Scientist: The target is a TusA family sulfurtransferase from Actinomycetota: MSPTETDPASSAGHPRPASPAPAADAATVTLLDNRATPCAVGLIRAARLMKTLAPGDVLEILSRDRFAPMEVPLWAETDGHVVELKEQVGTWPRVHWRFRIRHGQN

The starting nanobody, numbered sequentially, is: QVQLVETGGGLVQPGGSLKLSCAASGSISSFNIVGWYRQAPGKQRELVATMLNYGRTMSEDSVKGRFTISRDNAKNTVYLQMNSLKPEDTAVYYCNAIRFRYPPTAYWGQGTQVTVSS

Co-folded model of the target and the binder:
Amino acid sequence: MSPTETDPASSAGHPRPASPAPAADAATVTLLDNRATPCAVGLIRAARLMKTLAPGDVLEILSRDRFAPMEVPLWAETDGHVVELKEQVGTWPRVHWRFRIRHGQN
Amino acid sequence: QVQLVETGGGLVQPGGSLKLSCAASGSISSFNIVGWYRQAPGKQRELVATMLNYGRTMSEDSVKGRFTISRDNAKNTVYLQMNSLKPEDTAVYYCNAIRFRYPPTAYWGQGTQVTVSS
Repeated sequence: MSPTETDPASSAGHPRPASPAPAADAATVTLLDNRATPCAVGLIRAARLMKTLAPGDVLEILSRDRFAPMEVPLWAETDGHVVELKEQVGTWPRVHWRFRIRHGQN
Repeated sequence: QVQLVETGGGLVQPGGSLKLSCAASGSISSFNIVGWYRQAPGKQRELVATMLNYGRTMSEDSVKGRFTISRDNAKNTVYLQMNSLKPEDTAVYYCNAIRFRYPPTAYWGQGTQVTVSS
């Protein structure tokens, strides 16, 4: 009589490789250069462009707006995306913000 | 479909105060971000103060401590209290509101002039 439960002997008899790992598709990275764009316009551009991307894709955003480090994460998190990068690039007076926002599964 | 109308601008001496109002034709509680921008002659429009829908605020460094953004959801109005005004604050001030969904949209007022002069 076989047990109805799994046990180590059962699993030892049938290890298979997990499903082939999906080929690690490099996430598509789309650039949105908002460095000459007011933050409100830039946020709307980002939100609209993100809706055209697939889950797992990355939107890279460049901005000179001082409020971007607060407003871009708010938008991304509100829409279910992940902020993977937020950094200031360059040295004053030639600085800007760079974000990478990963499209959520929704 | 949403209209924003700014009022309260005018001429004021340095050190004086003004309170700007931005009346919305629809519910301001539905916006994710509200804010005030300004544009001086020959310059680009710049963000002055912003309020996130959870009440967090941020101000440009040059106005921090002098300008306060607030809102009254029952009146569908956003405010900018401006104290200790300086000639450098002379600009047209614009109200802005942002909604992220259905569809993502930014709304702008027509602007109100603030002039700070001796």

Every structure and binding effect here is computed, not measured.

Tighter or looser binding after M58E/Y102G? In CDR2, M58 packs against target F67 and M70, while Y102 in CDR3 has no steady contact.

Colleague: Far looser in the prediction, with no reliable pose. Either change, or the combination, could be responsible.

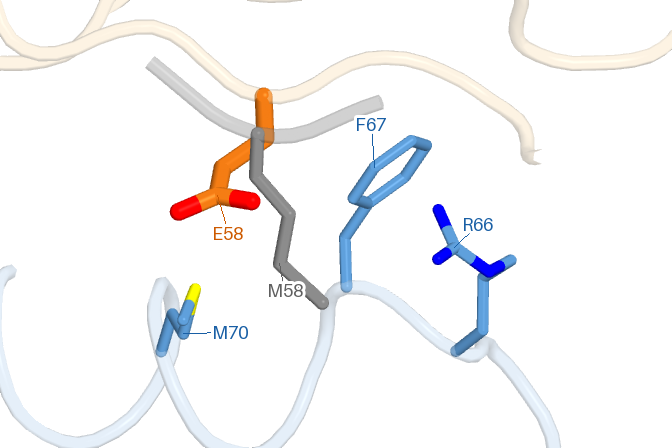
M58E near target R66, F67 and M70, with the old side chain gray, the new orange and target residues blue. Dashes in these pictures mark polar contacts in a single prediction; the description keeps to bonds found in a majority of the models.

Scientist: What would you expect from Y54D/F100M? CDR2's Y54 makes no lasting contact, and CDR3's F100 rests on the target's helical L74, W75 and T78.

Colleague: Expect much weaker binding, likely. No convincing complex forms, perhaps because flexible methionine replaces a flat ring poorly, though the added charge could also matter.

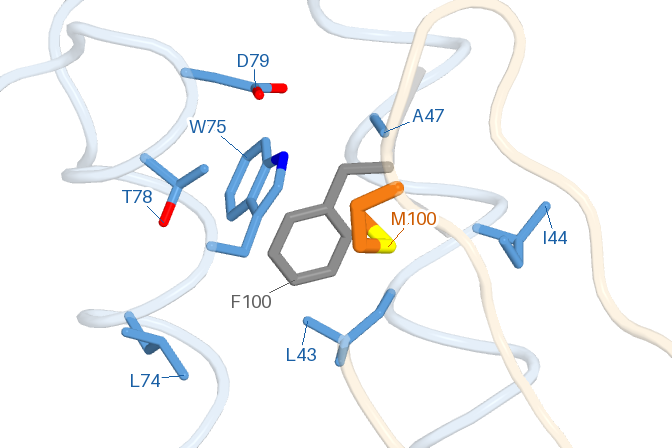
F100M near target L74, W75 and T78.

Scientist: Should P103D/T105S go into affinity maturation? In CDR3, P103 has no steady partner and T105 grazes target I44 and R48.

Colleague: No; it is predicted to undermine binding. D103 finds no partner and S105 only brushes I44. Binder Y102 gains a backbone hydrogen bond to target K51, but binder F100 leaves L74, suggesting the loop settles differently.

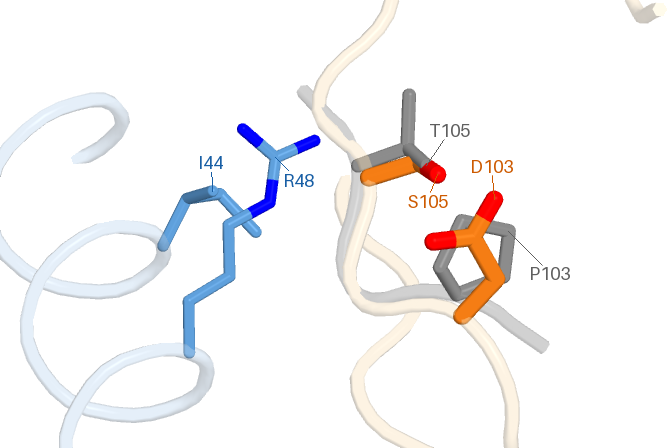
T105S and P103D near target I44 and R48.

Scientist: Verdict on L52I/S59I/T105I? CDR2's L52 lies against target M70 and L74, S59 skims F67, and T105 skims I44 and R48.

Colleague: Strongly detrimental in the model, which cannot place the binder confidently. Branching nearer the backbone may fit position 52 badly, but that change isn't isolated.

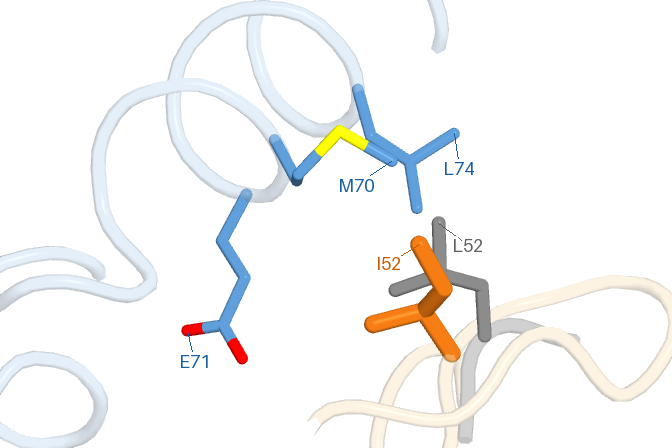
L52I near target M70, E71 and L74.

Scientist: Does I33T/R56K/S59D tighten or loosen binding? CDR1's I33 contacts target E71 and L74, R56 leans on M70, and S59 grazes F67.

Colleague: It loosens predicted binding greatly, leaving no dependable pose. Smaller, polar threonine might cover L74 less well.

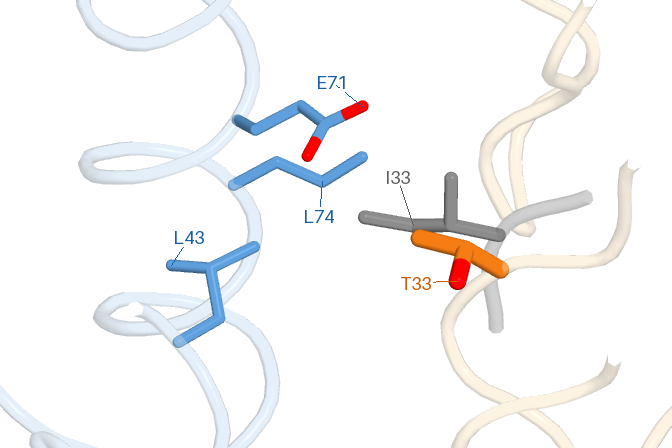
I33T near target L43, E71 and L74.

Scientist: What about T50N/I98Y/F100W/R101Y? CDR2's T50 touches target F67 and hydrogen-bonds to E71. In CDR3, I98 contacts A40, F100 covers L74, W75 and T78, and R101 bonds to T78's backbone and salt-bridges D79.

Colleague: Expect far weaker binding, with no settled pose. Disturbing polar partnerships while adding bulky rings may be too much at once.

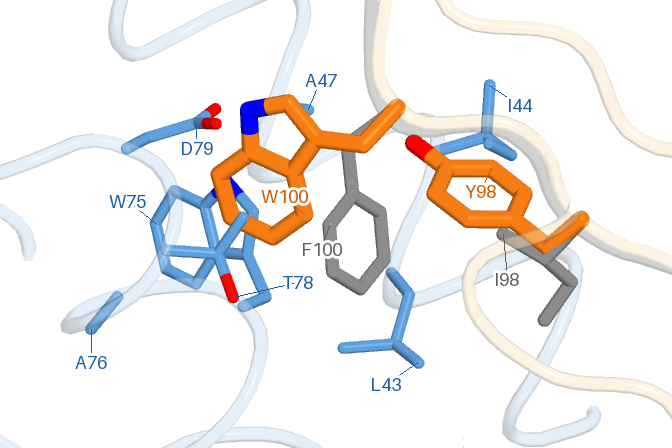
F100W and I98Y, laid onto the earlier pose, near target L43, I44, W75 and T78.

Scientist: Is N32L/N53D/N96L/A106F worth including? CDR1's N32 brushes target L74 and T78, N53 brushes L74, and N96 brushes A40. CDR3's A106 sits against I44.

Colleague: No; modelled binding falls sharply and the placement becomes unreliable. Phenylalanine may be too large beside I44, among other possible causes.

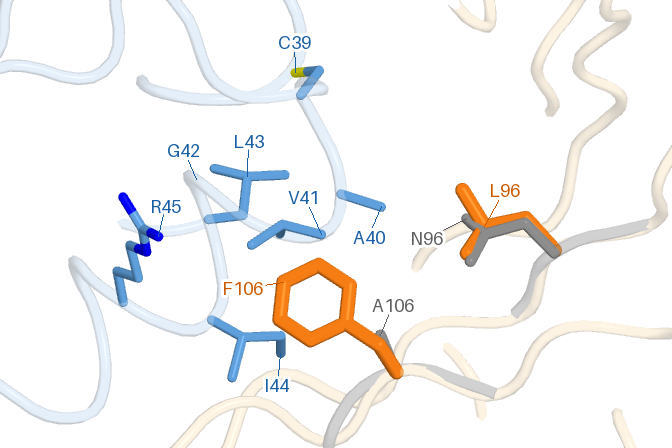
A106F and N96L, laid onto the earlier pose, near target A40 and I44.

Scientist: Your verdict on M58K/R101G/A106P? M58 meets target F67 and M70, R101 holds T78 and D79, and A106 meets I44.

Colleague: Very detrimental, as predicted, with no credible pose. Glycine cannot make the D79 salt bridge, and lysine might be repelled by nearby target R66.

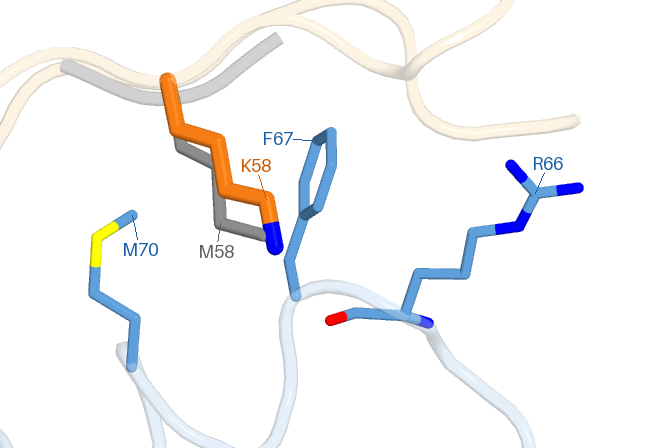
M58K, laid onto the earlier pose, near target R66, F67 and M70.

Scientist: Tighter or looser with N53S/T105G? N53 only grazes target L74, and T105 grazes I44 and R48.

Colleague: Much looser by computation, without a trustworthy pose. Such light contacts don't explain that.

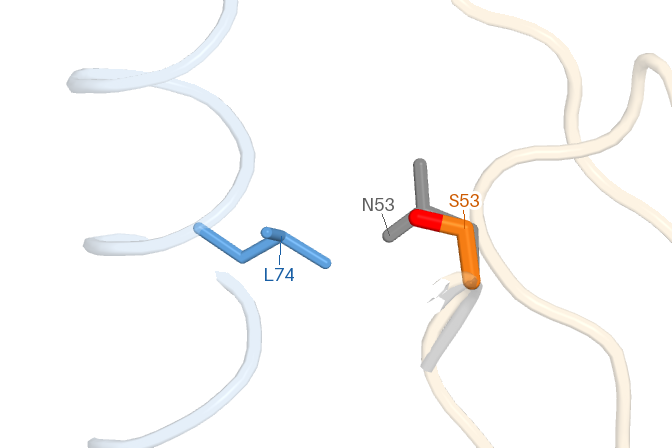
N53S, laid onto the earlier pose, near target L74.

Scientist: What would Y54L/I98V do? Y54 has no regular partner, and I98 packs against target A40.

Colleague: Expect much weaker binding; the complex is left uncertain. Valine may be too short to pack well there, though Y54L could contribute.

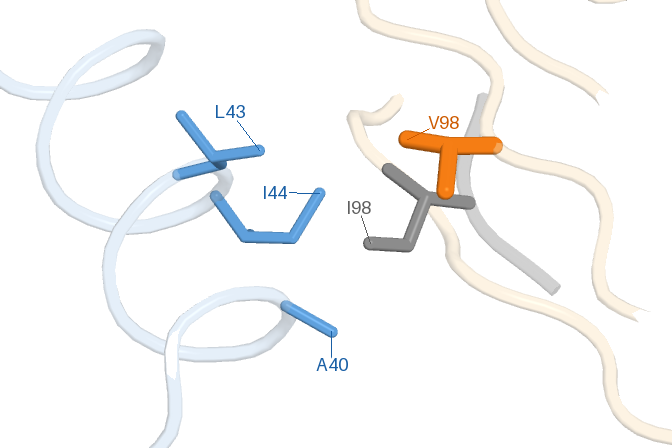
I98V near target A40, L43 and I44.

Scientist: Should Y54N/M58E/Y102G go forward? Of the old residues, only M58 steadily touches the target, at F67 and M70.

Colleague: Yes; it seems to boost predicted binding, and becomes the best design so far. E58 keeps both contacts, presumably through its methylene groups. G102 brushes target K51, and binder F100 loses L74. Since M58E/Y102G alone loses the pose, Y54N makes the difference in this combination. N54 has no steady contact, so the contacts don't say why.

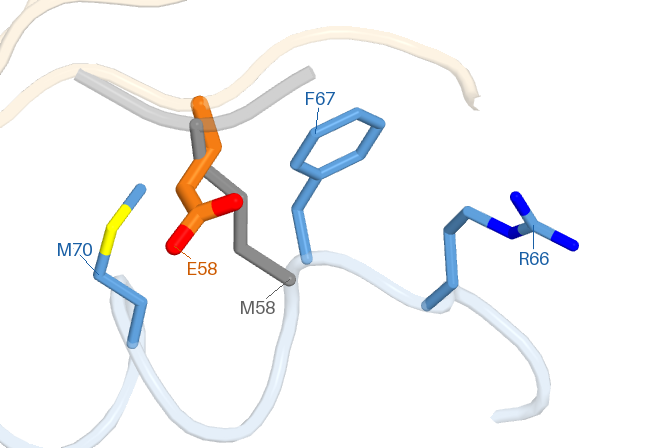
M58E near target R66, F67 and M70.

Scientist: Building on that, what is the verdict on V34L/P103D? Neither CDR1's V34 nor CDR3's P103 steadily touches the target.

Colleague: Beneficial in the prediction, so both changes are kept. D103 forms a salt bridge with target R48, while L34 still has no steady contact. The charge pairing may help, but P103D makes no such bridge in its earlier design, so it seems to depend on context. L34 could also act indirectly.

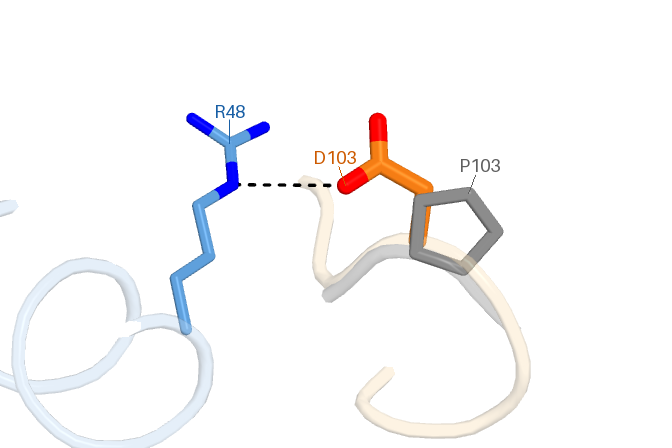
P103D near target R48.

Scientist: Tighter or looser after F100I/D103S? F100 now rests on target L43, W75 and T78, and D103 pairs with R48.

Colleague: Far looser, the model suggests, with no reliable pose. Removing both the ring and the charge plausibly loosens CDR3's grip on the helices.

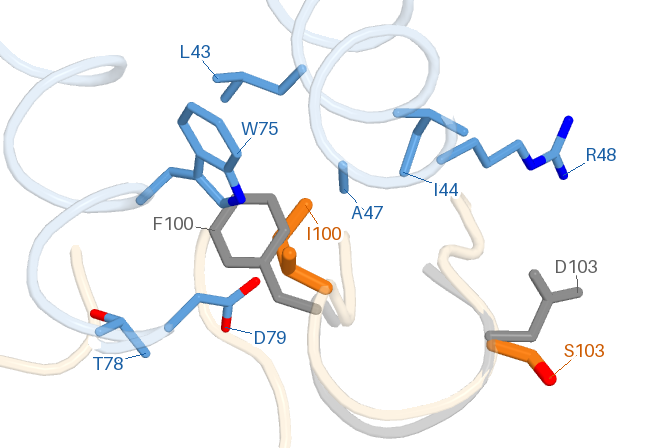
F100I and D103S near target L43, R48 and W75.

Scientist: What do you expect of N32T/L52V/I98W/G102R? N32 skims target L74 and T78, L52 contacts M70 and L74, I98 contacts A40, and G102 skims K51.

Colleague: Expect far weaker binding and no clear placement. Tryptophan might crowd A40, valine shortens the reach at 52, and arginine brings positive charge toward K51.

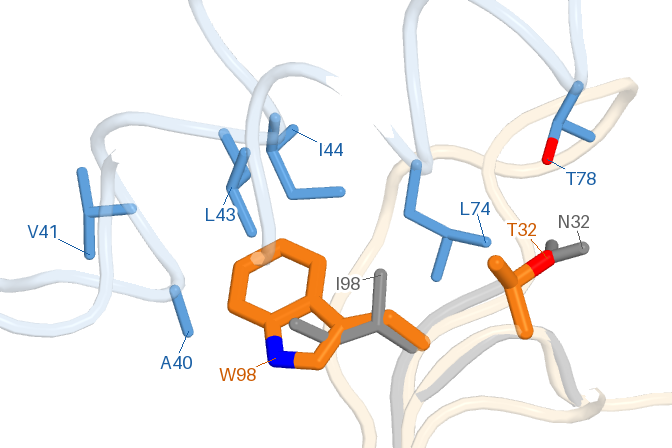
I98W and N32T, laid onto the earlier pose, near target A40, I44, L74 and T78.

Scientist: Should we include R56N/G102Y/T105P/A106V? R56 lies on target M70, G102 grazes K51, T105 grazes I44, and A106 packs against I44.

Colleague: No; predicted binding drops steeply, with no convincing pose. Proline and branched valine could distort the end of CDR3, though neither is tried alone.

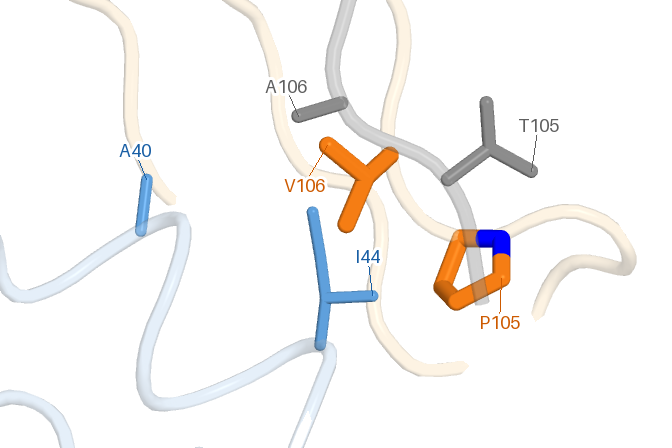
A106V and T105P near target A40 and I44.

Scientist: Verdict on N96R/F100W/G102M? In CDR3, N96 brushes target A40, F100 contacts L43, W75 and T78, and G102 brushes K51.

Colleague: Heavily detrimental in the model, despite new contacts. R96 salt-bridges target E71, W100 adds A47 and a hydrogen bond to D79, and M102 has no steady partner. But the pose shifts. Binder Y37 trades its bond to A40's backbone for target F67 and E71, and binder Q44 reaches R66. Binder I33 loses E71, and L47 loses F67. The larger side chains probably displace a better overall fit.

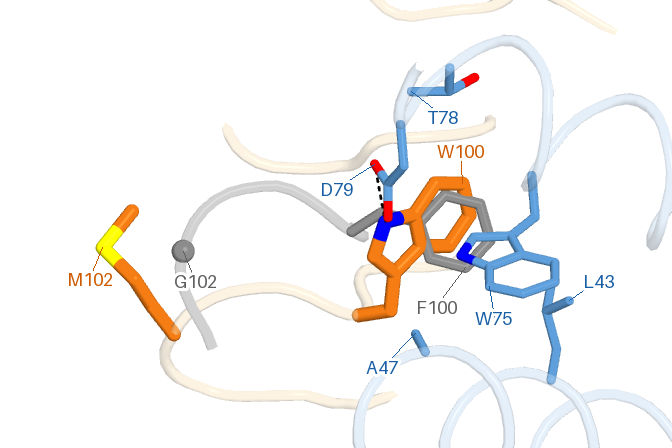
F100W and G102M near target L43, A47, W75 and D79.

Scientist: Tighter or looser with N32L/T57Y/I98L/T105S? N32 skims target L74 and T78, CDR2's T57 has no steady contact, I98 meets A40, and T105 skims I44.

Colleague: Tighter, by prediction, and these changes are kept. L32 packs against target L74, W75 and T78, and L98 reaches I44 as well as A40. Y57 has no steady contact, and S105 grazes I44 and R48. Binder F100 gains I44 and A47 but leaves T78, while I33 leaves L74. Fuller hydrophobic coverage of the helices is a plausible reason. Still, N32L and T105S each appear in a poorer design too, so no single change earns the credit.

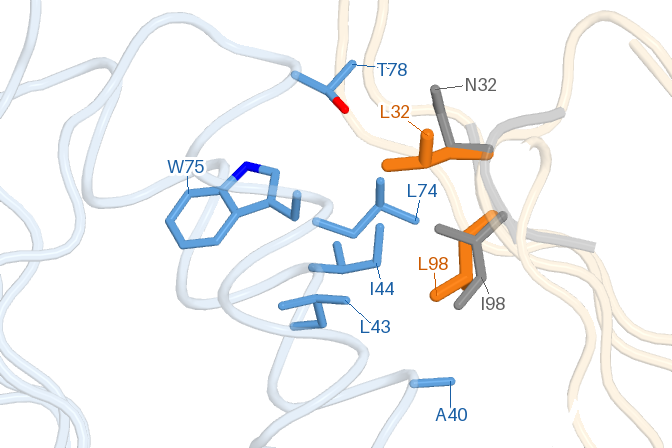
I98L and N32L near target A40, I44, L74 and T78.

Scientist: Which design is best overall?

Colleague: That one, combining Y54N/M58E/Y102G, V34L/P103D and N32L/T57Y/I98L/T105S. It is predicted to bind far better than the start, with moderate confidence in the interface.

Its sequence is: QVQLVETGGGLVQPGGSLKLSCAASGSISSFLILGWYRQAPGKQRELVATMLNNGRYESEDSVKGRFTISRDNAKNTVYLQMNSLKPEDTAVYYCNALRFRGDPSAYWGQGTQVTVSS

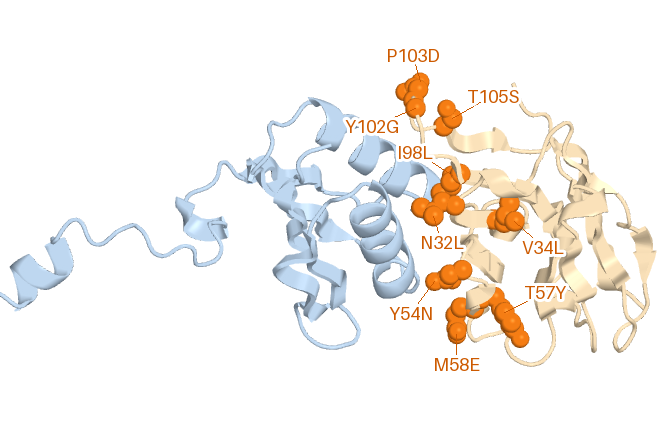
The final complex, with the target pale blue, the binder pale orange and changed side chains as orange spheres.

Scientist: So what does this target want from a binder?

Colleague: The predictions favor well-fitted hydrophobic side chains across its helices. Binder L32 covers target L74, W75 and T78, L52 covers M70 and L74, and L98 covers A40 and I44. Binder F100 lies on L43, I44, A47 and W75, with P104 on I44, A47, R48 and K51. Target F67 takes packing from binder L47, T50 and E58.

Polar links appear to position these patches: binder Y37 to A40's backbone, T50 to E71, P104's backbone to R48, and D61 to R66. The D103 bridge to R48 isn't evident in the final interface, so it looks less dependable.

The predictions argue against replacing F100, L52 or A106, putting aromatics at 98, or adding bulk that shifts the pose. Those warnings all come from combined changes, and even a position without contacts, such as 54, can decide how a combination fares.